The target was regulator of ribonuclease activity B, or possibly just one domain of it. The site was an acidic surface comprising an exposed strand edge, the sheet beside it and a nearby helix.

Target sequence: MAYEALLEEQREETRLIIEELLEDGSDPDALYTIEHHLSCNNFDSLEKAAVDAFKLGYEVTEPEELELEDGSTVMCVDILSESALKPELIDAQVEQLVNLVGKYNVDYDGWGTYFEDPDAEDEDDGEEIDDEDDDGVRH

Starting minibinder, 68 residues: SPRRFLVLPLRFRDPGGRLRRYIFYSAANSTPRKLEIIFLRFLRRNNITDPERIAELRRQFEEQLRQQ

Predicted starting complex, target first:
């Protein structure tokens, strides 16, 4: 029950997030780097999950140890794919990786991706009274 | 209504100088600890080490969390 309910909840949220991105004018057919975040207190378990992900065709970052604000540590790794930002493709990746980490008691923390800022070349937001010389410097 | 997942857009300048957004989608069982992990990994993935830049991004991150 908890496993299946978690996956269904993930599918619902994935759809909502992608709909929001499409309403912002993002190109759903472009390829995005999808970063799936895994963590575990046990390095051996995390490494096994990463090896399995690599065998499935994902790019795997170098595992790293993070020190949190409370002084504790955690082992982390990112699992990367190049994917169109389509619900069915993202859902398939999430399901695959959630099943994978379940074998080793590794946490699936979620996924993220990068977007070009649609306002980067304009940068006219926030200009109200600006008579400085930086008007002509944009990228 | 309360969100069961977090969508955390962080606006930052990447190493190549382009202004970009990183959008993170957190699973339903996210905790403050998991969110801290994600933020620290984002900083390391993007080579963000300047304390003033980190402080600005942390402020964005905390503001996004307050909008729950």
């Amino acid at each position: 029950m908890a496993y299946e309910a978690l996956l269904e909840e993930q599918r619902e949220e994935t759809r909502l997030i992608i709909e929001e991105l499409l309403e912002d004018g993002s190109d759903p057919d472009a390829l995005y780097t999808i970063e799936h975040h895994l963590s575990c207190n046990n390095f051996d378990s995390l490494e096994k999950a990463a090896v399995d992900a690599f065998k499935l065709g994902y790019e795997v970052t170098e595992p790293e140890e993070l020190e949190l604000e409370d002084g504790s540590t955690v082992m982390c790794v990112d699992i990367l794919s190049e994917s169109a930002l389509k619900p069915e493709l993202i859902d398939a990746q999430v399901e695959q990786l959630v099943n994978l980490v379940g074998k080793y008691n590794v946490d699936y923390d979620g996924w993220g991706t990068y977007f070009e800022d649609p306002d980067a070349e304009d940068e006219d937001d926030g200009e109200e009274i600006d008579d400085e010389d930086d008007d002509g410097v944009r990228h | 209504s309360p969100r069961r997942f977090l969508v955390l857009p962080l606006r930052f300048r990447d190493p190549g100088g382009r202004l970009r957004r990183y959008i993170f989608y957190s699973a339903a069982n996210s905790t403050p600890r998991k969110l801290e992990i994600i933020f620290l990994r984002f900083l390391r993935r993007n080579n963000i080490t300047d304390p003033e830049r980190i402080a600005e991004l942390r402020r964005q991150f905390e503001e996004q969390l307050r909008q729950q």

The binder's second strand paired with that edge, while its first helix lay across the sheet. Every mutation below was made in the binder, on the working design, meaning the best one so far. All structures and binding outcomes here are predictions, with no measured affinities behind them.

The first variant changed lysine 34 to tyrosine, arginine 41 to lysine and arginine 45 to glutamate, all in the first helix. With these, affinity was predicted to fall. Tyr34 gave up the salt bridge to target Asp109, although Lys41 kept the one to target Asp78. Glu45 put a negative charge beside the target's Glu35 and Asp78, both formerly paired with the arginine. Poorer charge matching was a plausible cause, but the pose also shifted.

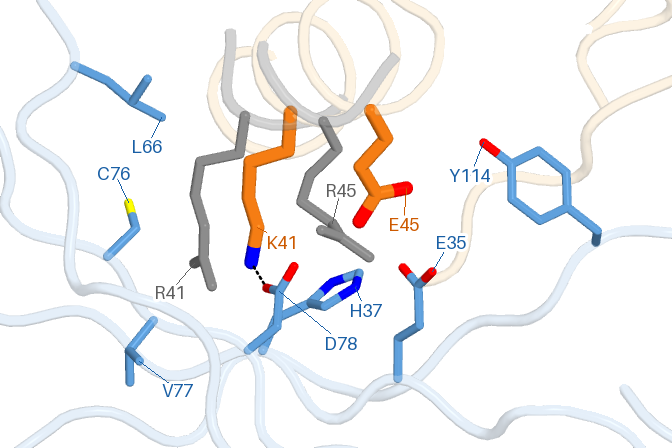
Arginine 41 to lysine and arginine 45 to glutamate near target Glu35 and Asp78, with old side chains gray, new ones orange and target residues blue. Dashes in these pictures mark polar contacts in a single prediction; the discussion ignores those that don't recur across predictions.

In the same helix came isoleucine 38 to valine, arginine 44 to glutamate and arginine 45 to histidine. Affinity was estimated to be close to the working design's. Val38 only grazed the target, Glu44 faced target Glu64 with a like charge, and His45 lost the bridges to target Glu35 and Asp78. The contacts did not explain why this cost so little.

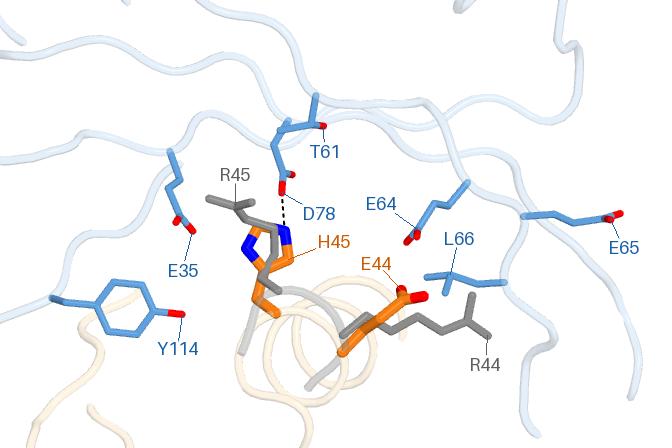
Arginine 45 to histidine and arginine 44 to glutamate near target Glu35, Glu64 and Asp78.

Arginine 18 to histidine and leucine 19 to tryptophan, in the second strand, made no real difference to predicted complex formation. His18 lost the salt bridge to target Glu116. Trp19 dropped leucine's packing but kept the backbone hydrogen bond to target Asp117, so the main chain may have mattered more than the side chains here.

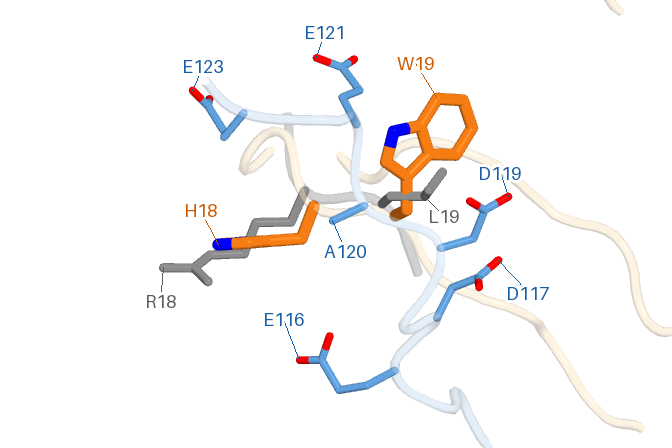
Leucine 19 to tryptophan and arginine 18 to histidine beside target Glu116, Asp117 and Ala120.

Next were arginine 3 to proline and asparagine 47 to arginine in loops, with arginine 21 to glutamate in the second strand. The computed outcome was positive for binding, and this became the working design. Neither loop position touched the target steadily, before or after, and Glu21 simply kept the backbone bond to target Phe115. Elsewhere, binder Ser26 gained a hydrogen bond to the backbone of target Asp109, while binder Lys34 lost its bridge to that residue. Any benefit looked indirect.

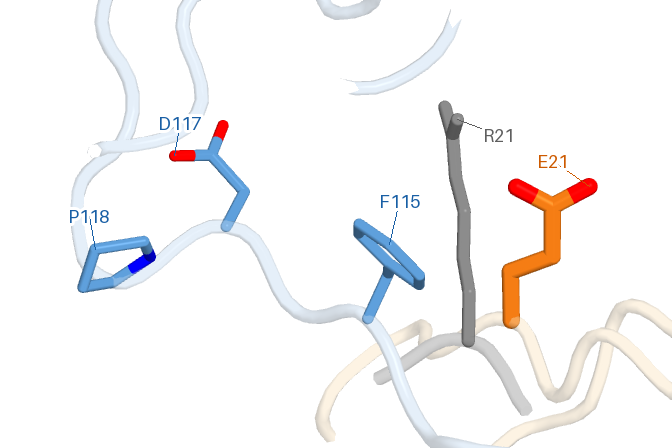
Arginine 21 to glutamate near target Phe115, Asp117 and Pro118.

Proline 9 to lysine in the first strand came with lysine 34 to arginine and isoleucine 37 to alanine in the first helix. As far as predicted binding went, the set was beneficial, and it was carried forward. Lys9 barely reached the target, while Arg34 bridged to target Asp109. Ala37 gave up packing on the target's Leu68 and Val74, yet binder Ala27 gained a backbone bond to target Asp109. A smaller residue at 37 may have let the binder settle better, though no mutation was isolated.

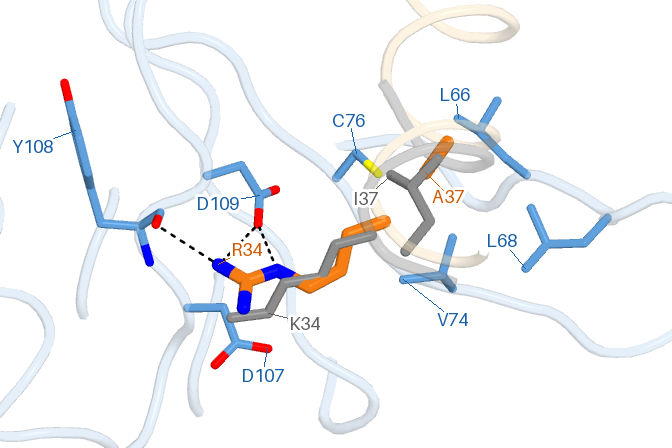
Isoleucine 37 to alanine and lysine 34 to arginine near target Leu68, Val74 and Asp109.

With glutamate 36 to aspartate, isoleucine 38 to tyrosine and phenylalanine 42 to tyrosine, all in the first helix, affinity was expected to drop sharply. The shorter Asp36 lost its packing on the target's Leu68 and Glu69 and its hydrogen bond to the latter's backbone, but remained near that negative charge. Tyr38 added contacts with target Leu66 and Asp109, and Tyr42 stayed marginal. Lost packing at 36 or excess bulk at 38 could have been responsible.

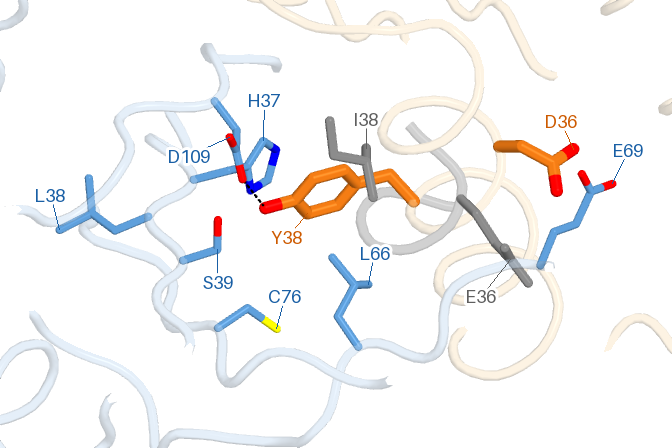
Isoleucine 38 to tyrosine and glutamate 36 to aspartate near target His37, Glu69 and Asp109.

Phenylalanine 12 to valine in the first strand was combined with arginine 34 to tyrosine and alanine 37 to isoleucine. Estimated affinity was far below the working design's. Val12 no longer reached target Tyr114, and Tyr34 could not form a salt bridge to target Asp109. Ile37 packed on target Val74, but binder Ala27 lost its backbone bond, as might happen if the larger residue propped the binder up.

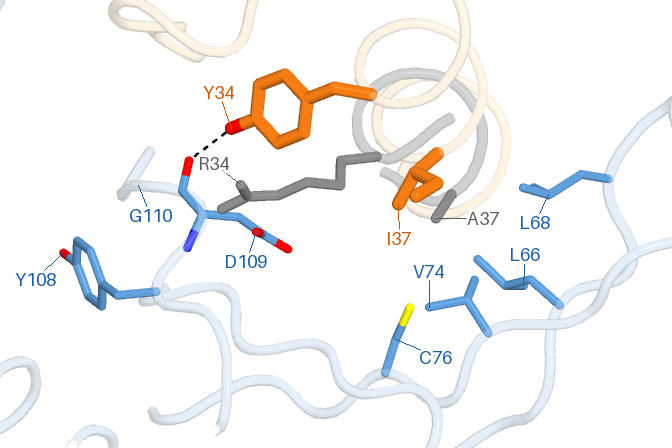
Alanine 37 to isoleucine and arginine 34 to tyrosine near target Val74 and Asp109.

Alanine 27 to serine, in the loop after the second strand, plus arginine 34 to lysine left predicted complex formation about the same. Ser27 kept alanine's contacts and added a hydrogen bond to the backbone of target Tyr108. Lys34 bridged both Asp107 and Asp109 on the target, so either basic residue seemed to suit that acidic pair.

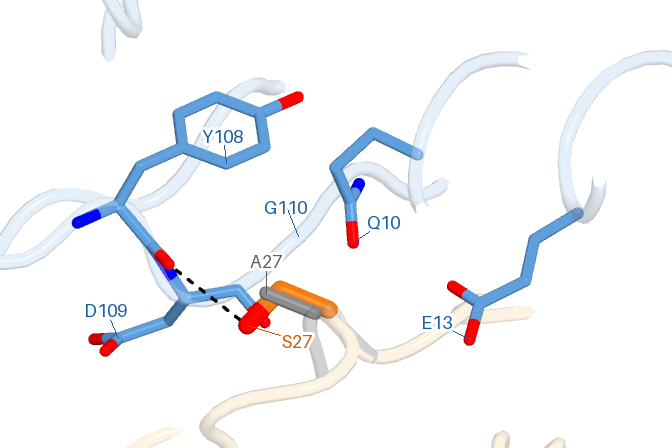
Alanine 27 to serine beside target Tyr108 and Asp109.

For arginine 20 to leucine and glutamate 21 to tryptophan, in the second strand, the computed outcome was flat. Position 20 switched its packing from target Tyr114 to Glu116. Trp21 kept the backbone bond to target Phe115 and added packing there and on Asp117, but the extra surface brought no net reward.

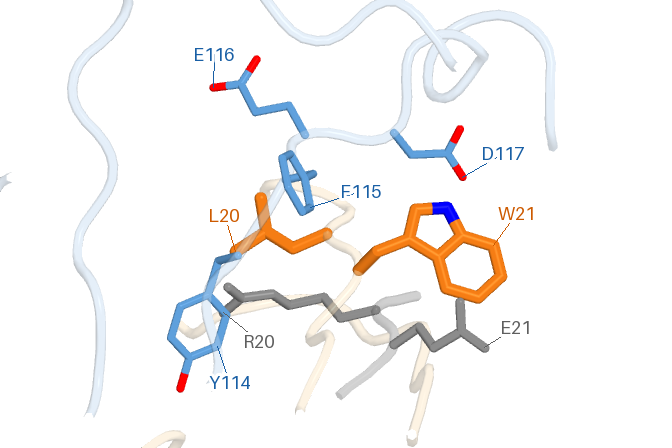
Glutamate 21 to tryptophan and arginine 20 to leucine along target Tyr114 to Asp117.

Phenylalanine 24 to alanine in the second strand, with arginine 33 to lysine and arginine 34 to tyrosine, was highly detrimental to predicted binding. Phe24 had covered the target's His37 and its strand from Asp109 to Gly112, where glycines leave room for a ring. Alanine hardly touched that patch. Lys33 also lost hydrogen bonds to target Ser72 and Thr73, and Tyr34 lost the salt bridge, so the blame could not be assigned to one mutation.

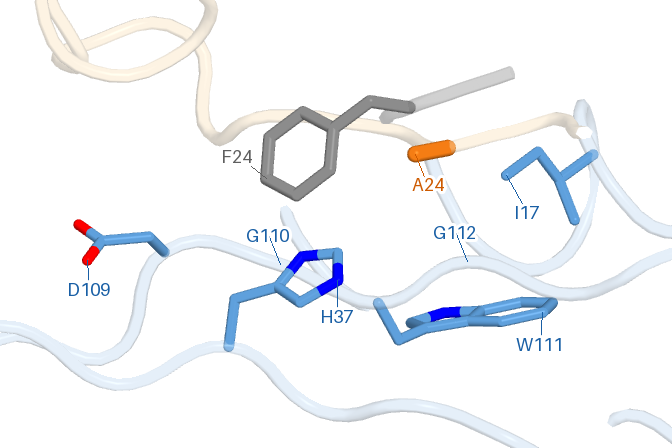
Phenylalanine 24 to alanine over target His37, Gly110 and Gly112.

Given tyrosine 22 to histidine in the second strand and alanine 27 to tyrosine, affinity was predicted to hold steady. His22 still packed on target Tyr114, though no longer on Gly112. Tyr27 traded the backbone bond to target Asp109 for packing on target Gln10. Binder Ser26 picked up a bond to the Asp109 backbone, which perhaps compensated.

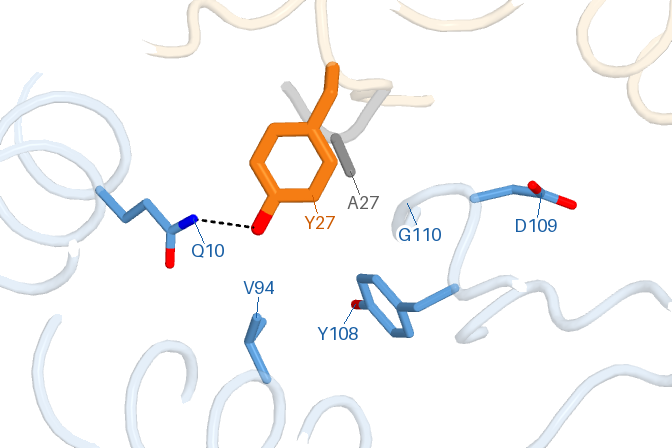
Alanine 27 to tyrosine near target Gln10, Tyr108 and Asp109.

The variant with phenylalanine 24 to tryptophan, arginine 33 to histidine and isoleucine 38 to asparagine had a lower estimated affinity than the working design. Trp24 retained only the packing on target His37, suggesting that the larger ring fitted the glycine patch poorly. His33 hydrogen-bonded to target Asp70 instead of Ser72 and Thr73, and Asn38 stayed against target His37.

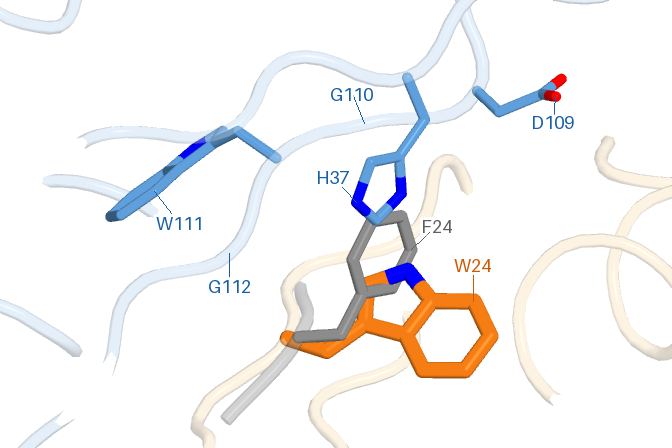
Phenylalanine 24 to tryptophan near target His37, Gly110 and Trp111.

Phenylalanine 5 to asparagine, in the N-terminal loop, and phenylalanine 24 to threonine meant a loss for predicted complex formation. Asn5 still packed on target Glu13. Thr24 made hydrogen bonds to target His37 and the Trp111 backbone, but these apparently could not replace the ring's broad coverage.

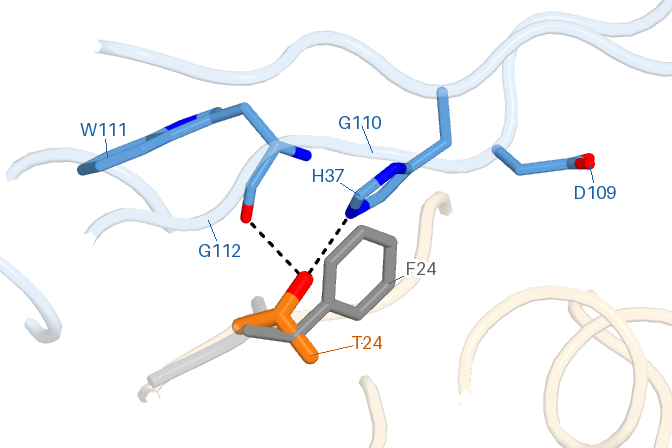
Phenylalanine 24 to threonine near target His37 and Trp111.

Arginine 20 to valine, alanine 27 to lysine and asparagine 46 to leucine gave a strongly negative computed outcome. Val20 lost its packing on target Tyr114, and Leu46, in the first helix, kept its packing there but could not hydrogen-bond. Lys27 retained the backbone bond to target Asp109 and added a bond to the Tyr108 backbone, but no longer packed on either. The contacts did not fully account for so large a drop.

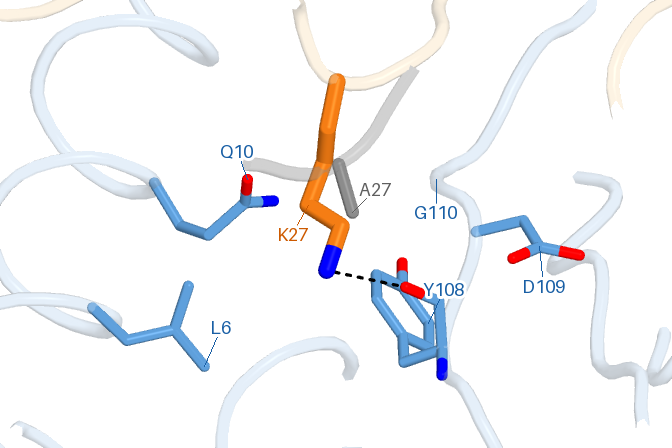
Alanine 27 to lysine near target Gln10, Tyr108 and Asp109.

Tyrosine 25 to glycine and serine 26 to valine, in the second strand, together with arginine 34 to lysine, were neutral for predicted binding. Gly25 lost the packing on target Ile17 and Trp111 and the backbone bond to the latter, while Val26 stayed peripheral. The pose shifted, loosening binder Phe24. New contacts from binder Val7 and Lys9 to target Glu20, plus Lys34's bridges to both target aspartates, may have offset this.

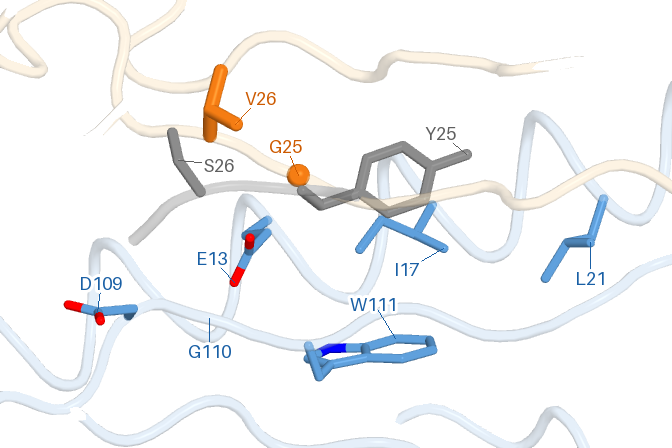
Tyrosine 25 to glycine and serine 26 to valine near target Glu13, Ile17 and Trp111.

With arginine 33 to glutamate and arginine 34 to lysine, affinity was predicted to rise, and this became the working design. Lys34 bridged the target's Asp107 and Asp109 and hydrogen-bonded to its Ser39. Glu33 lost the arginine's hydrogen bonds and only brushed target Leu68. Since the same lysine had appeared in flat variants, Glu33 may have contributed, although its contacts did not show how.

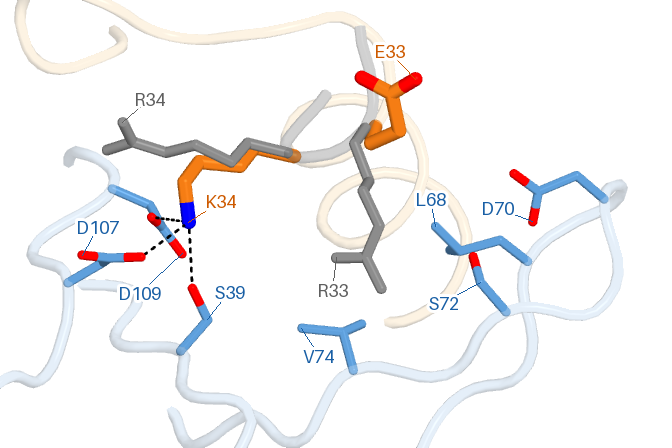
Arginine 34 to lysine and arginine 33 to glutamate near target Ser39, Leu68, Asp107 and Asp109.

Alanine 27 to serine with alanine 37 to isoleucine put estimated affinity far below the working design's. Ile37 again packed on target Val74, and again position 27 lost its backbone bond to target Asp109, this time losing all steady contact. Serine had been tolerated there alongside Ala37, which made bulk at 37 the likelier culprit.

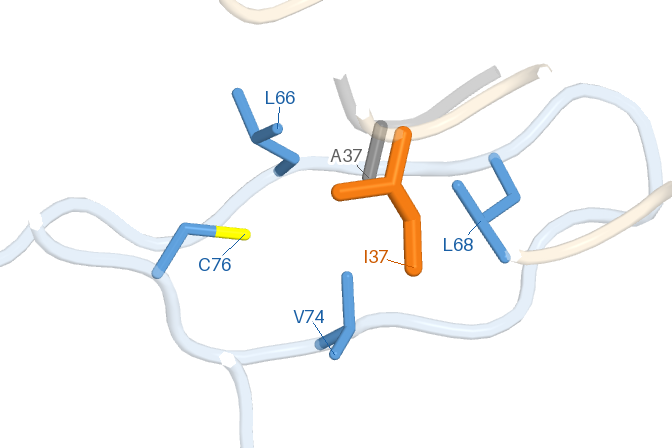
Alanine 37 to isoleucine near target Leu66, Leu68, Val74 and Cys76.

Tyrosine 25 to glycine, isoleucine 38 to tyrosine and, in the second helix, leucine 57 to threonine were a loss for predicted complex formation. Gly25 kept the backbone bond to target Trp111 but lost the packing on it and on Ile17. Tyr38 stayed on target His37, and position 57 made no steady contact either way. The pose shifted and binder Leu19 lost its backbone bond to target Asp117. Both Gly25 variants had moved, suggesting that the tyrosine helped fix the binder's position.

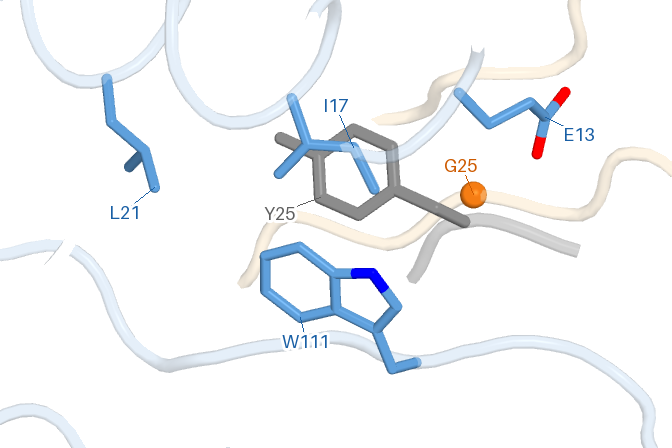
Tyrosine 25 to glycine near target Ile17 and Trp111.

The best design overall was the one that introduced Glu33 and restored Lys34, retaining Pro3, Lys9, Glu21, Ala37 and Arg47 from earlier gains. It was predicted to bind far better than the start, with a confidently modelled interface.

Final sequence: SPPRFLVLKLRFRDPGGRLREYIFYSAANSTPEKLEAIFLRFLRRNRITDPERIAELRRQFEEQLRQQ

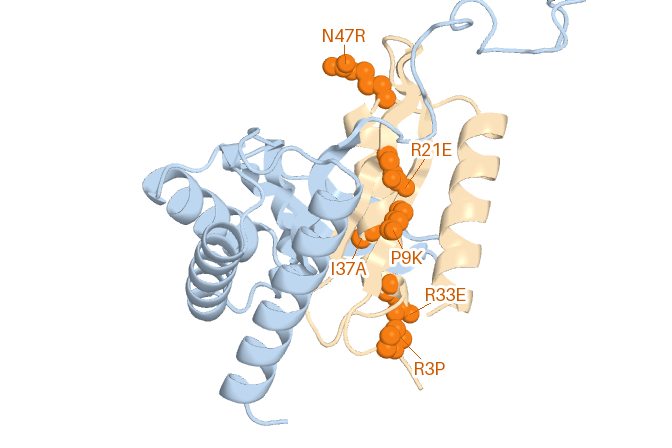
The final complex, with the target pale blue, the binder pale orange and side chains that differ from the start as orange spheres.

The predictions favored a binder that extends the target's sheet, with backbone bonds from binder positions 19, 21, 23, 25 and 27 to target Asp117, Phe115, Thr113, Trp111 and Asp109. Side chains at 18 to 22 tolerated several substitutions. Position 24 did best as phenylalanine over the target's His37 and strand glycines, with smaller and larger replacements appearing only in losing variants. Tyr25 seemed to steady the pose against target Ile17 and Trp111, though its removal was not always costly.

On the binder's first helix, the predictions favored lysine or arginine at 34, facing target Asp107 and Asp109, and a small alanine at 37. The best design also kept Glu36 against target Leu68, Ile38 on target His37, Asn46 bonded to target Tyr114, and arginines at 41, 44 and 45 against the target's Glu35, Glu64 and Asp78, although the latter two arginines could be replaced with little predicted change. Tyrosine at 34 or 38 and isoleucine at 37 were the recurring choices to avoid, with the caveat that each was only ever introduced alongside other mutations.